# Mutating a minibinder against a clostridial arsenate reductase

The target is arsenate reductase ArsC from Clostridia.

Target sequence: MKIGYICIGNSCRSQMAEGLTNALENTDIEVYSAGTHPTMQVNPKAVKVMEEIGLDISMYRPKKLENIPDLDIVVTMGCGVECPMKLARYRIDWQIDDPVGKDIDFFRNTRNEIKNKVLDLLKQIEEGKYA

Starting binder: GAEERAKKRLWRRANNAHYRVYQRYEDGEYDDEDEYRRKKKKLKKLMEKMKKALLSGGSVKELKKYLKLIKKVAA

Co-folded model of the target and the binder:
């Protein structure tokens, strides 16, 4: 099963989601992330707040949608109709606020919101919702 | 190819092991906060060594060695 997390910059929300899914998932899930307009690097605040919970995403890189495979599940972070038609069997929109330009506590709250949504998604997958 | 996918998987497993120690701490499974802090410090050191090996083109065998040490500390 292939899951992809999509936001605009692929520097914060989608990178944290990829990192959390990699840490929380069992063996059968391939995890990707990309941006519609990828930035040059993962946001340093995203790296920092992930490190606080024992996850190192410092080697992750923002990438374009064309650089990831077709997906089973695509998850968007609130980019709505601007998210391209990266072909997937299932589409989910979490509508998570963009933390770019906000302080470290905002990033911590975003990380925690994403963690809860990842846990819920992985539970739904385990229960067969996306078979 | 297959070697790079294997290295990526080993790094993922290292992060998982580190995260599980954090999760146990959050769940209150460590009565002694100093024990958690000692484990976290050791794991961070090992993760940095494994990351350096990854970035310098280290072999799958070398990365498995670091993962084994990380899992032992995380246990």
């Amino acid at each position: 099963m292939k899951i992809g997390y999509i936001c605009i910059g692929n520097s914060c929300r989608s990178q944290m989601a990829e990192g959390l899914t990699n840490a929380l998932e069992n063996t059968d899930i391939e995890v990707y992330s990309a941006g519609t307009h990828p930035t040059m690097q993962v946001n340093p605040k995203a790296v920092k707040v992930m490190e606080e919970i024992g996850l190192d995403i410092s080697m992750y890189r923002p990438k374009k949608l064309e650089n990831i495979p077709d997906l089973d599940i695509v998850v968007t972070m609130g980019c709505g109709v601007e998210c391209p038609m990266k072909l997937a069997r299932y589409r989910i929109d979490w509508q998570i606020d963009d933390p770019v330009g906000k302080d470290i506590d905002f990033f911590r709250n975003t990380r925690n919101e994403i963690k809860n949504k990842v846990l819920d998604l992985l539970k739904q997958i385990e229960e067969g919702k996306y078979a | 190819g297959a070697e790079e996918r294997a290295k990526k998987r080993l790094w993922r497993r290292a992060n998982n092991a580190h995260y599980r120690v954090y999760q146990r701490y959050e769940d209150g499974e460590y009565d002694d906060e100093d024990e958690y802090r000692r484990k976290k410090k050791k794991l961070k050191k090992l993760m940095e060594k494994m990351k350096k090996a990854l970035l310098s083109g280290g072999s799958v065998k070398e990365l498995k060695k670091y993962l084994k040490l990380i899992k032992k500390v995380a246990a």

All structures and outcomes here were computed, so they are predictions of binding rather than measurements.

## Around the target's Asp56 and Met59

The first mutant changed binder tryptophan 11 to valine. The tryptophan, on helix 1, had rested against the target's Asp56 and Met59. The modelled interface deteriorated sharply, and no reliable pose emerged. Valine was probably too short to cover the methionine, and its branching near the backbone suits helices poorly.

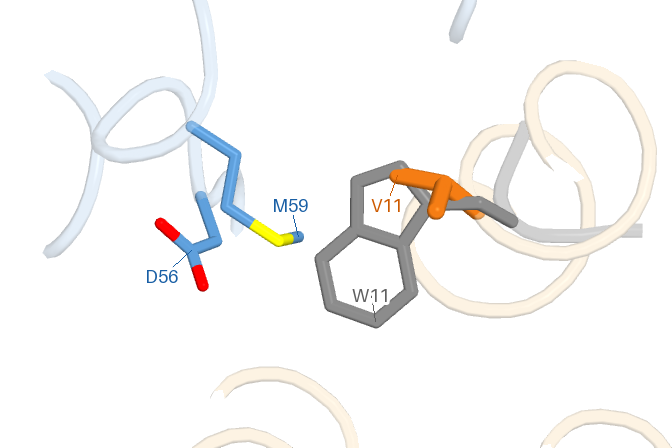
Tryptophan 11 to valine near target Asp56 and Met59, with the old side chain gray, the new one orange and target residues blue. These views use one predicted model apiece and draw its polar contacts as dashes; the text goes by what most predictions agree on, which may be fewer bonds.

On helix 2, lysine 51 to tyrosine replaced a residue that lay against the target's Asp56 and Met59, salt-bridged to Asp56 and hydrogen-bonded to Ser58. This ranked worse, and the binder's placement became uncertain. Tyrosine has no positive charge to offer the aspartate, which may explain the loss.

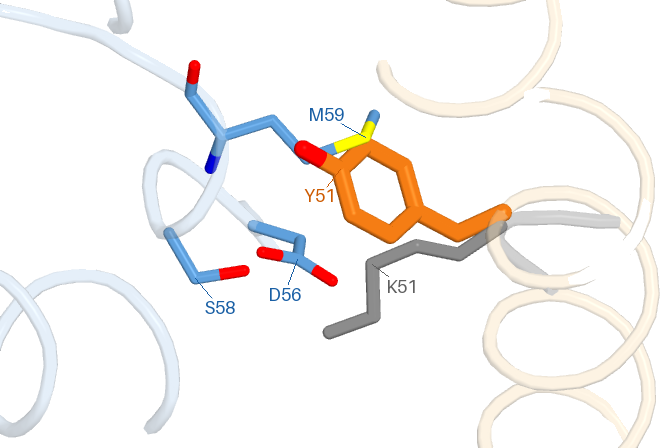
Lysine 51 to tyrosine, laid onto the earlier pose, with target Asp56, Ser58 and Met59.

Lysine 49 to arginine altered a helix 2 position with no lasting target contact. It was predicted to be harmless but brought no gain, and was not kept. The arginine also stayed off the target, although a salt bridge elsewhere, from binder Glu26 to target Lys115, disappeared.

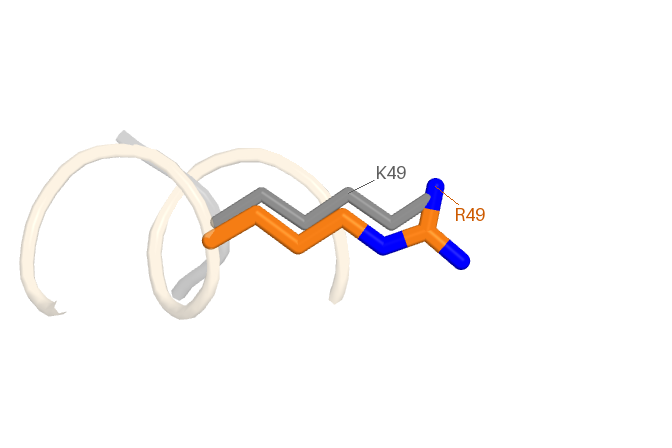
Lysine 49 to arginine, with no target residue close enough to draw.

Tryptophan 11 to leucine revisited the side chain covering the target's Asp56 and Met59. The prediction hardly moved, and tryptophan stayed. Leucine retained Met59, while binder Asn15 and Met47 picked up packing on Asp56; Asn16 and His18 lost hydrogen bonds to the target backbone. Given the valine result, the position seemed to need hydrophobic reach more than an aromatic ring.

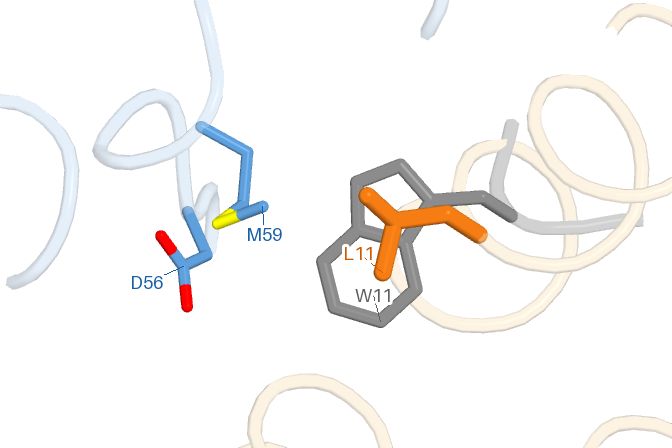
Tryptophan 11 to leucine beside target Asp56 and Met59.

Lysine 51 to isoleucine put a branched hydrocarbon in place of the partner of target Asp56, Ser58 and Met59. The predicted loss was large, with no dependable binding position. Isoleucine can form neither the salt bridge nor the side-chain hydrogen bond.

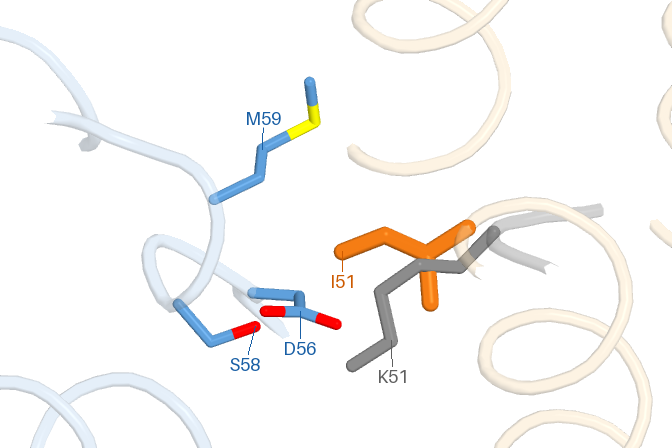
Lysine 51 to isoleucine with target Asp56, Ser58 and Met59.

Lysine 51 to leucine offered those same target residues a more helix-friendly side chain. It came out far behind in the prediction, again without a trustworthy pose. Every uncharged replacement had fared worse, suggesting that lysine's charged tip mattered, perhaps especially with the binder's own Glu48 close to the like-charged target Asp56.

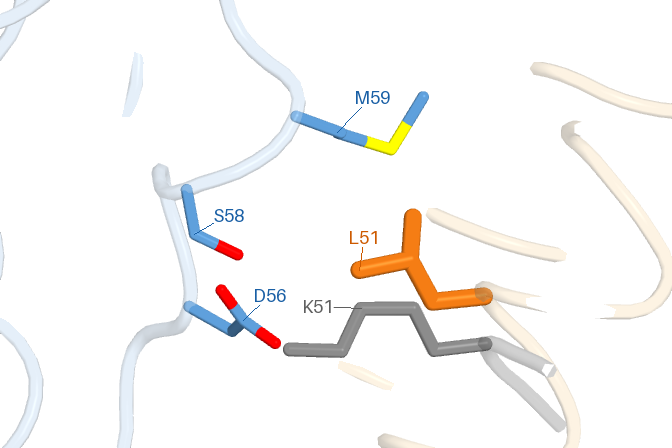
Lysine 51 to leucine with target Asp56, Ser58 and Met59.

## Around the target's Ile53 and Glu51

The next mutant combined tyrosine 19 to phenylalanine with leucine 54 to methionine. Tyr19 had sat on the target's Ala23, Leu24, Ile53 and Leu55, and binder Leu54 on target Met59. The modelled interface improved, making this the running best.

Both new residues kept those contacts, and Phe19 added a backbone-to-backbone hydrogen bond with target Gly54. Binder Asn15 gained packing on target Asp56, Asn16 switched its hydrogen bond from the backbone of target Ala23 to that of Asn22, and the Glu26 salt bridge was lost. Shedding a hydroxyl plausibly suited the greasy patch, but the two mutations were not tested separately.

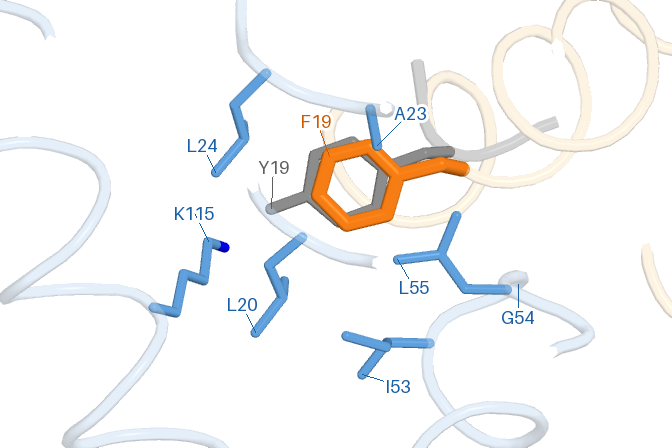
Tyrosine 19 to phenylalanine among target Ala23, Leu24, Ile53, Gly54 and Leu55.

Phenylalanine 19 to lysine came with tyrosine 22 to leucine, changing the ring on that patch and a second ring that touched target Ile53. The pair ranked far worse and could not be placed with confidence. Putting a charge among hydrophobic side chains was the likelier problem, though the loss of Tyr22 may have contributed.

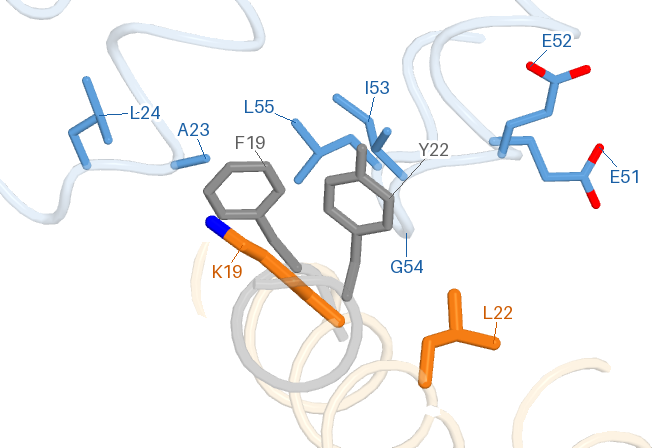
Phenylalanine 19 to lysine and tyrosine 22 to leucine near target Ala23, Leu24, Ile53 and Leu55.

Arginine 13 to lysine was paired with lysine 40 to arginine. Arg13 had no regular target contact, and Lys40 only grazed target Glu51. The result was a predicted gain, and both were carried forward. Lys13 remained clear of the target, while Arg40 salt-bridged to Glu51 and hydrogen-bonded to the backbones of Glu51 and Glu52. Arginine's broad tip suits such bonding, but the contacts alone could not establish which mutation helped.

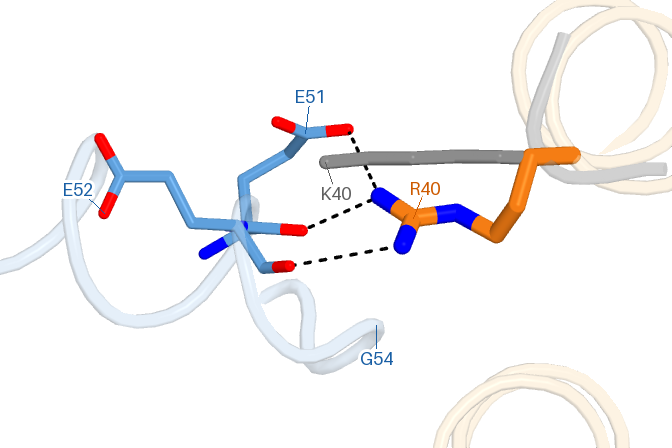
Lysine 40 to arginine beside target Glu51, Glu52 and Gly54.

Phenylalanine 19 to leucine and tyrosine 22 to tryptophan resized the rings on the target's hydrophobic patch and on Ile53, respectively. Together they were predicted to be harmful. Leu19 no longer reached target Ala23 or bonded to Gly54, and the larger Trp22 still touched only Ile53. Binder Asn16 regained its bond to target Ala23, but Asn15 lost its packing on Asp56 and Arg40 its bond to the Glu51 backbone. Thinner coverage of the patch was one possible cause.

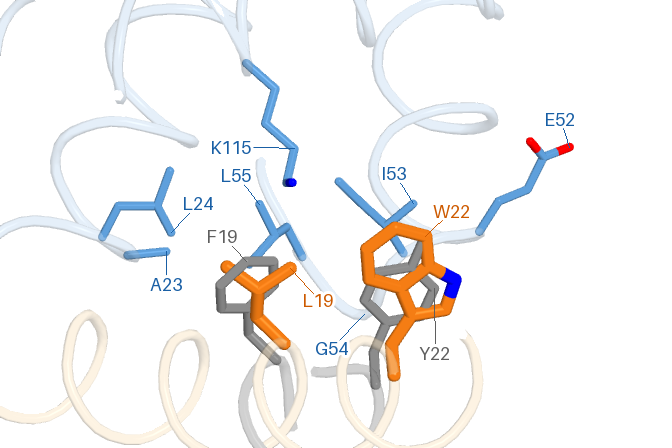
Phenylalanine 19 to leucine and tyrosine 22 to tryptophan near target Ala23, Leu24, Ile53 and Leu55.

## Along the target's Gly54 loop and its edges

Histidine 18 to arginine changed a helix 1 residue that lay against target Gly54 and hydrogen-bonded to its backbone. This mutant came out ahead in the prediction and became the running best. Arginine preserved both contacts and added a salt bridge to target Glu51, probably thanks to its length and charge. The gain came even though binder Arg40 lost its own bridge to Glu51, Arg12 its bridge to target Glu25, and Phe19 its backbone bond to Gly54.

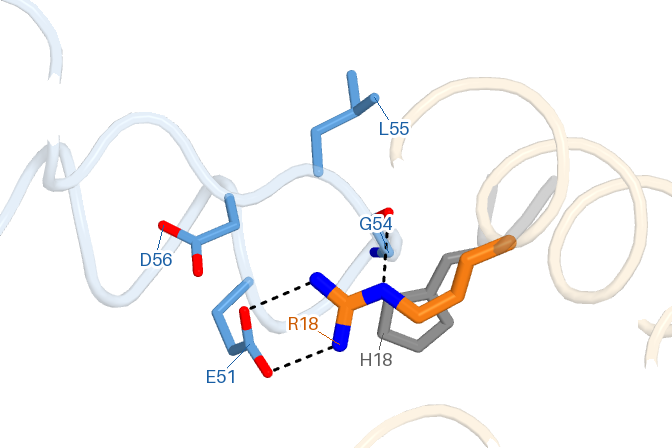
Histidine 18 to arginine with target Glu51, Gly54, Leu55 and Asp56.

Asparagine 15 to histidine enlarged a residue tucked against target Leu55 and Asp56 and hydrogen-bonded to the Asp56 backbone. It ranked much worse. Yet histidine kept these contacts, binder Arg12 gained bonds to the backbones of target Asn22 and Glu25, and Asn16 traded target Asn22 for Asn26. The contacts did not explain the drop, though the ring may have fitted awkwardly.

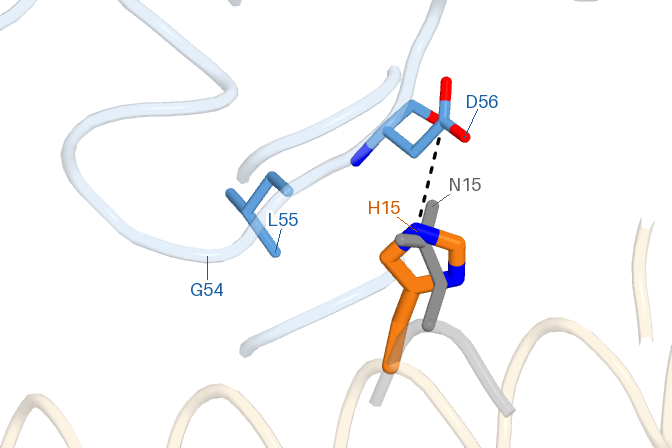
Asparagine 15 to histidine against target Gly54, Leu55 and Asp56.

Arginine 40 to lysine restored the original residue at a position that by now had no persistent target contact. The change was predicted to be helpful and joined the running best. Lysine made no steady contact either, so the interface offered no clear reason. With Arg18 engaging target Glu51, Arg40 may have become redundant.

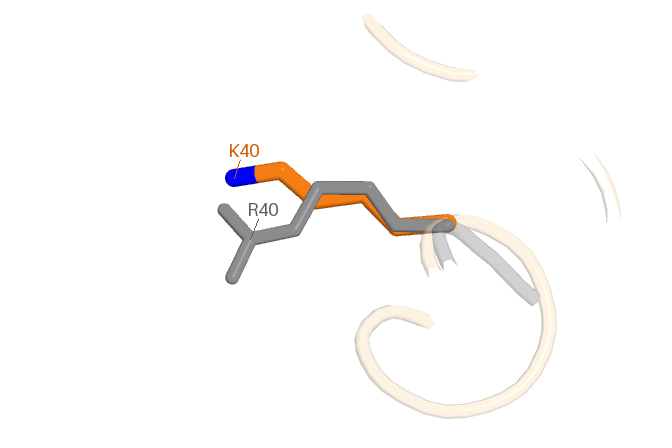
Arginine 40 to lysine, with no target residue near enough to show.

Arginine 18 to glutamine and tyrosine 22 to isoleucine replaced the partner of target Glu51 and Gly54 and the ring now lying across Ile53 and Gly54. A large predicted loss followed. Gln18 held on to Gly54 but lacked the salt bridge, and Ile22 touched only Ile53. Either the missing charge or the smaller packing surface could have been responsible.

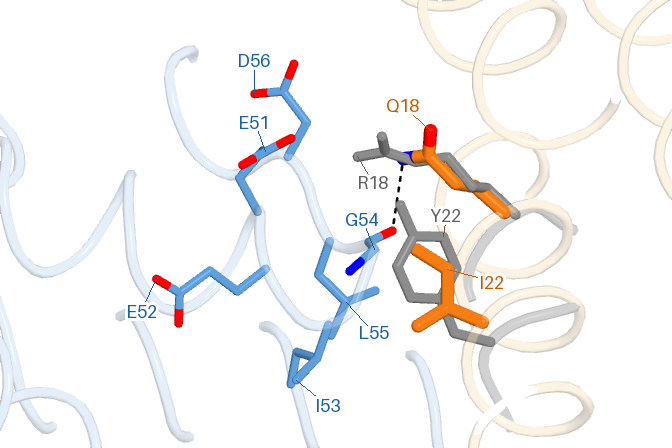
Arginine 18 to glutamine and tyrosine 22 to isoleucine near target Glu51, Ile53 and Gly54.

Phenylalanine 19 to isoleucine, on the target's hydrophobic patch, was combined with methionine 54 to tyrosine, over target Met59. The modelled interface deteriorated. Tyr54 still met Met59, but Ile19 lost target Ala23 and Leu24, and binder Asn16 shifted its bond from target Asn22 back to Ala23. As with leucine, a smaller residue 19 apparently left the patch underfilled, although Tyr54 could share the blame.

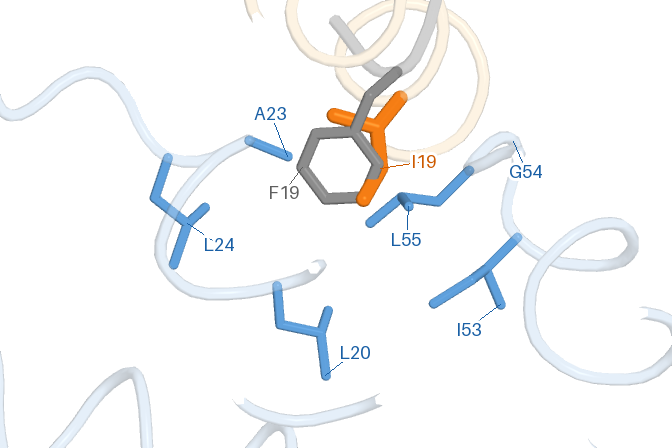
Phenylalanine 19 to isoleucine among target Ala23, Leu24, Ile53 and Leu55.

Tyrosine 22 to phenylalanine removed the hydroxyl from the ring over target Ile53 and Gly54. It ranked about level with the running best and was not adopted. Phenylalanine kept both contacts and also touched target Glu52, suggesting that the hydroxyl contributed little.

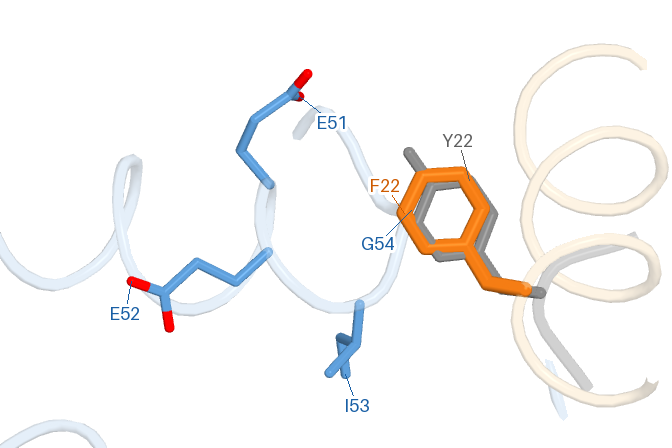
Tyrosine 22 to phenylalanine beside target Glu52, Ile53 and Gly54.

Asparagine 15 to tyrosine and arginine 18 to serine changed the residues bonded to the backbones of target Asp56 and Gly54, respectively. The mutant fell far behind in the prediction and gave no convincing pose. Tyrosine may have crowded the loop, while serine lacked the length and charge to bridge to target Glu51; their effects could not be separated.

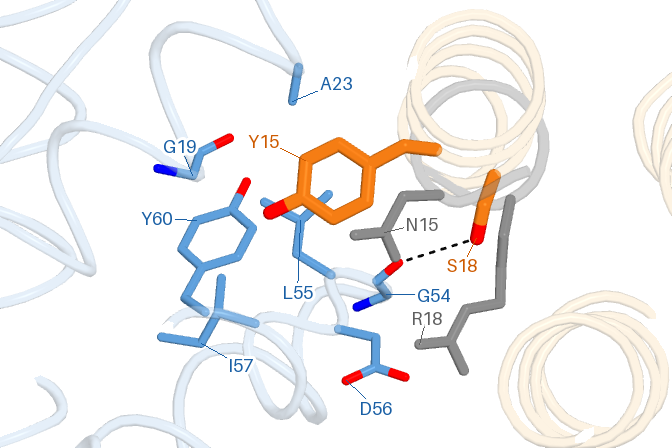
Asparagine 15 to tyrosine and arginine 18 to serine near target Gly54, Leu55 and Asp56.

## The interface as a whole

The best design carried arginine 13 to lysine, histidine 18 to arginine, tyrosine 19 to phenylalanine and leucine 54 to methionine. It ranked far better than the start, with a confidently predicted interface.

Final binder: GAEERAKKRLWRKANNARFRVYQRYEDGEYDDEDEYRRKKKKLKKLMEKMKKAMLSGGSVKELKKYLKLIKKVAA

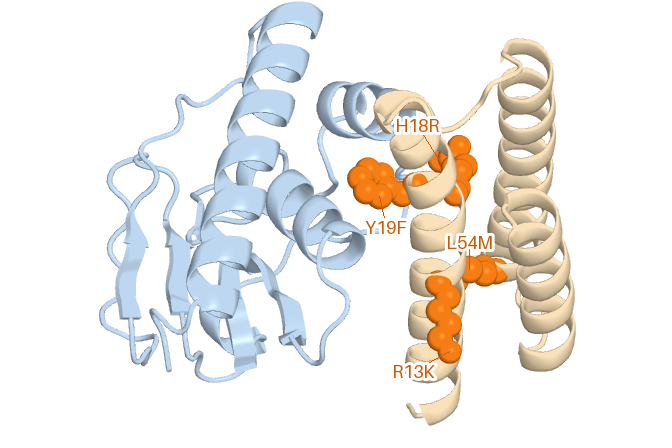
The final complex, with the target pale blue, the binder pale orange and side chains that differ from the start as orange spheres.

The predictions favored a binder that covers two hydrophobic spots and hydrogen-bonds along the loop backbone between them. At the target's Ala23, Leu24, Ile53 and Leu55, they favored phenylalanine at binder position 19, with tyrosine or phenylalanine beside it at 22. Target Met59 was covered by binder Met54, Leu55 and a hydrophobic residue of sufficient reach at 11, either tryptophan or leucine.

Among the polar contacts, the predictions favored compact Asn15 on the target's Asp56 backbone, Arg18 spanning target Gly54 and Glu51, and Lys51 meeting target Asp56 and Ser58. They argued against valine at binder position 11, rings at 15 and uncharged residues at 51. Less certainly, since those mutations came in pairs, they also argued against charged or smaller residues at 19, and against glutamine or serine at 18.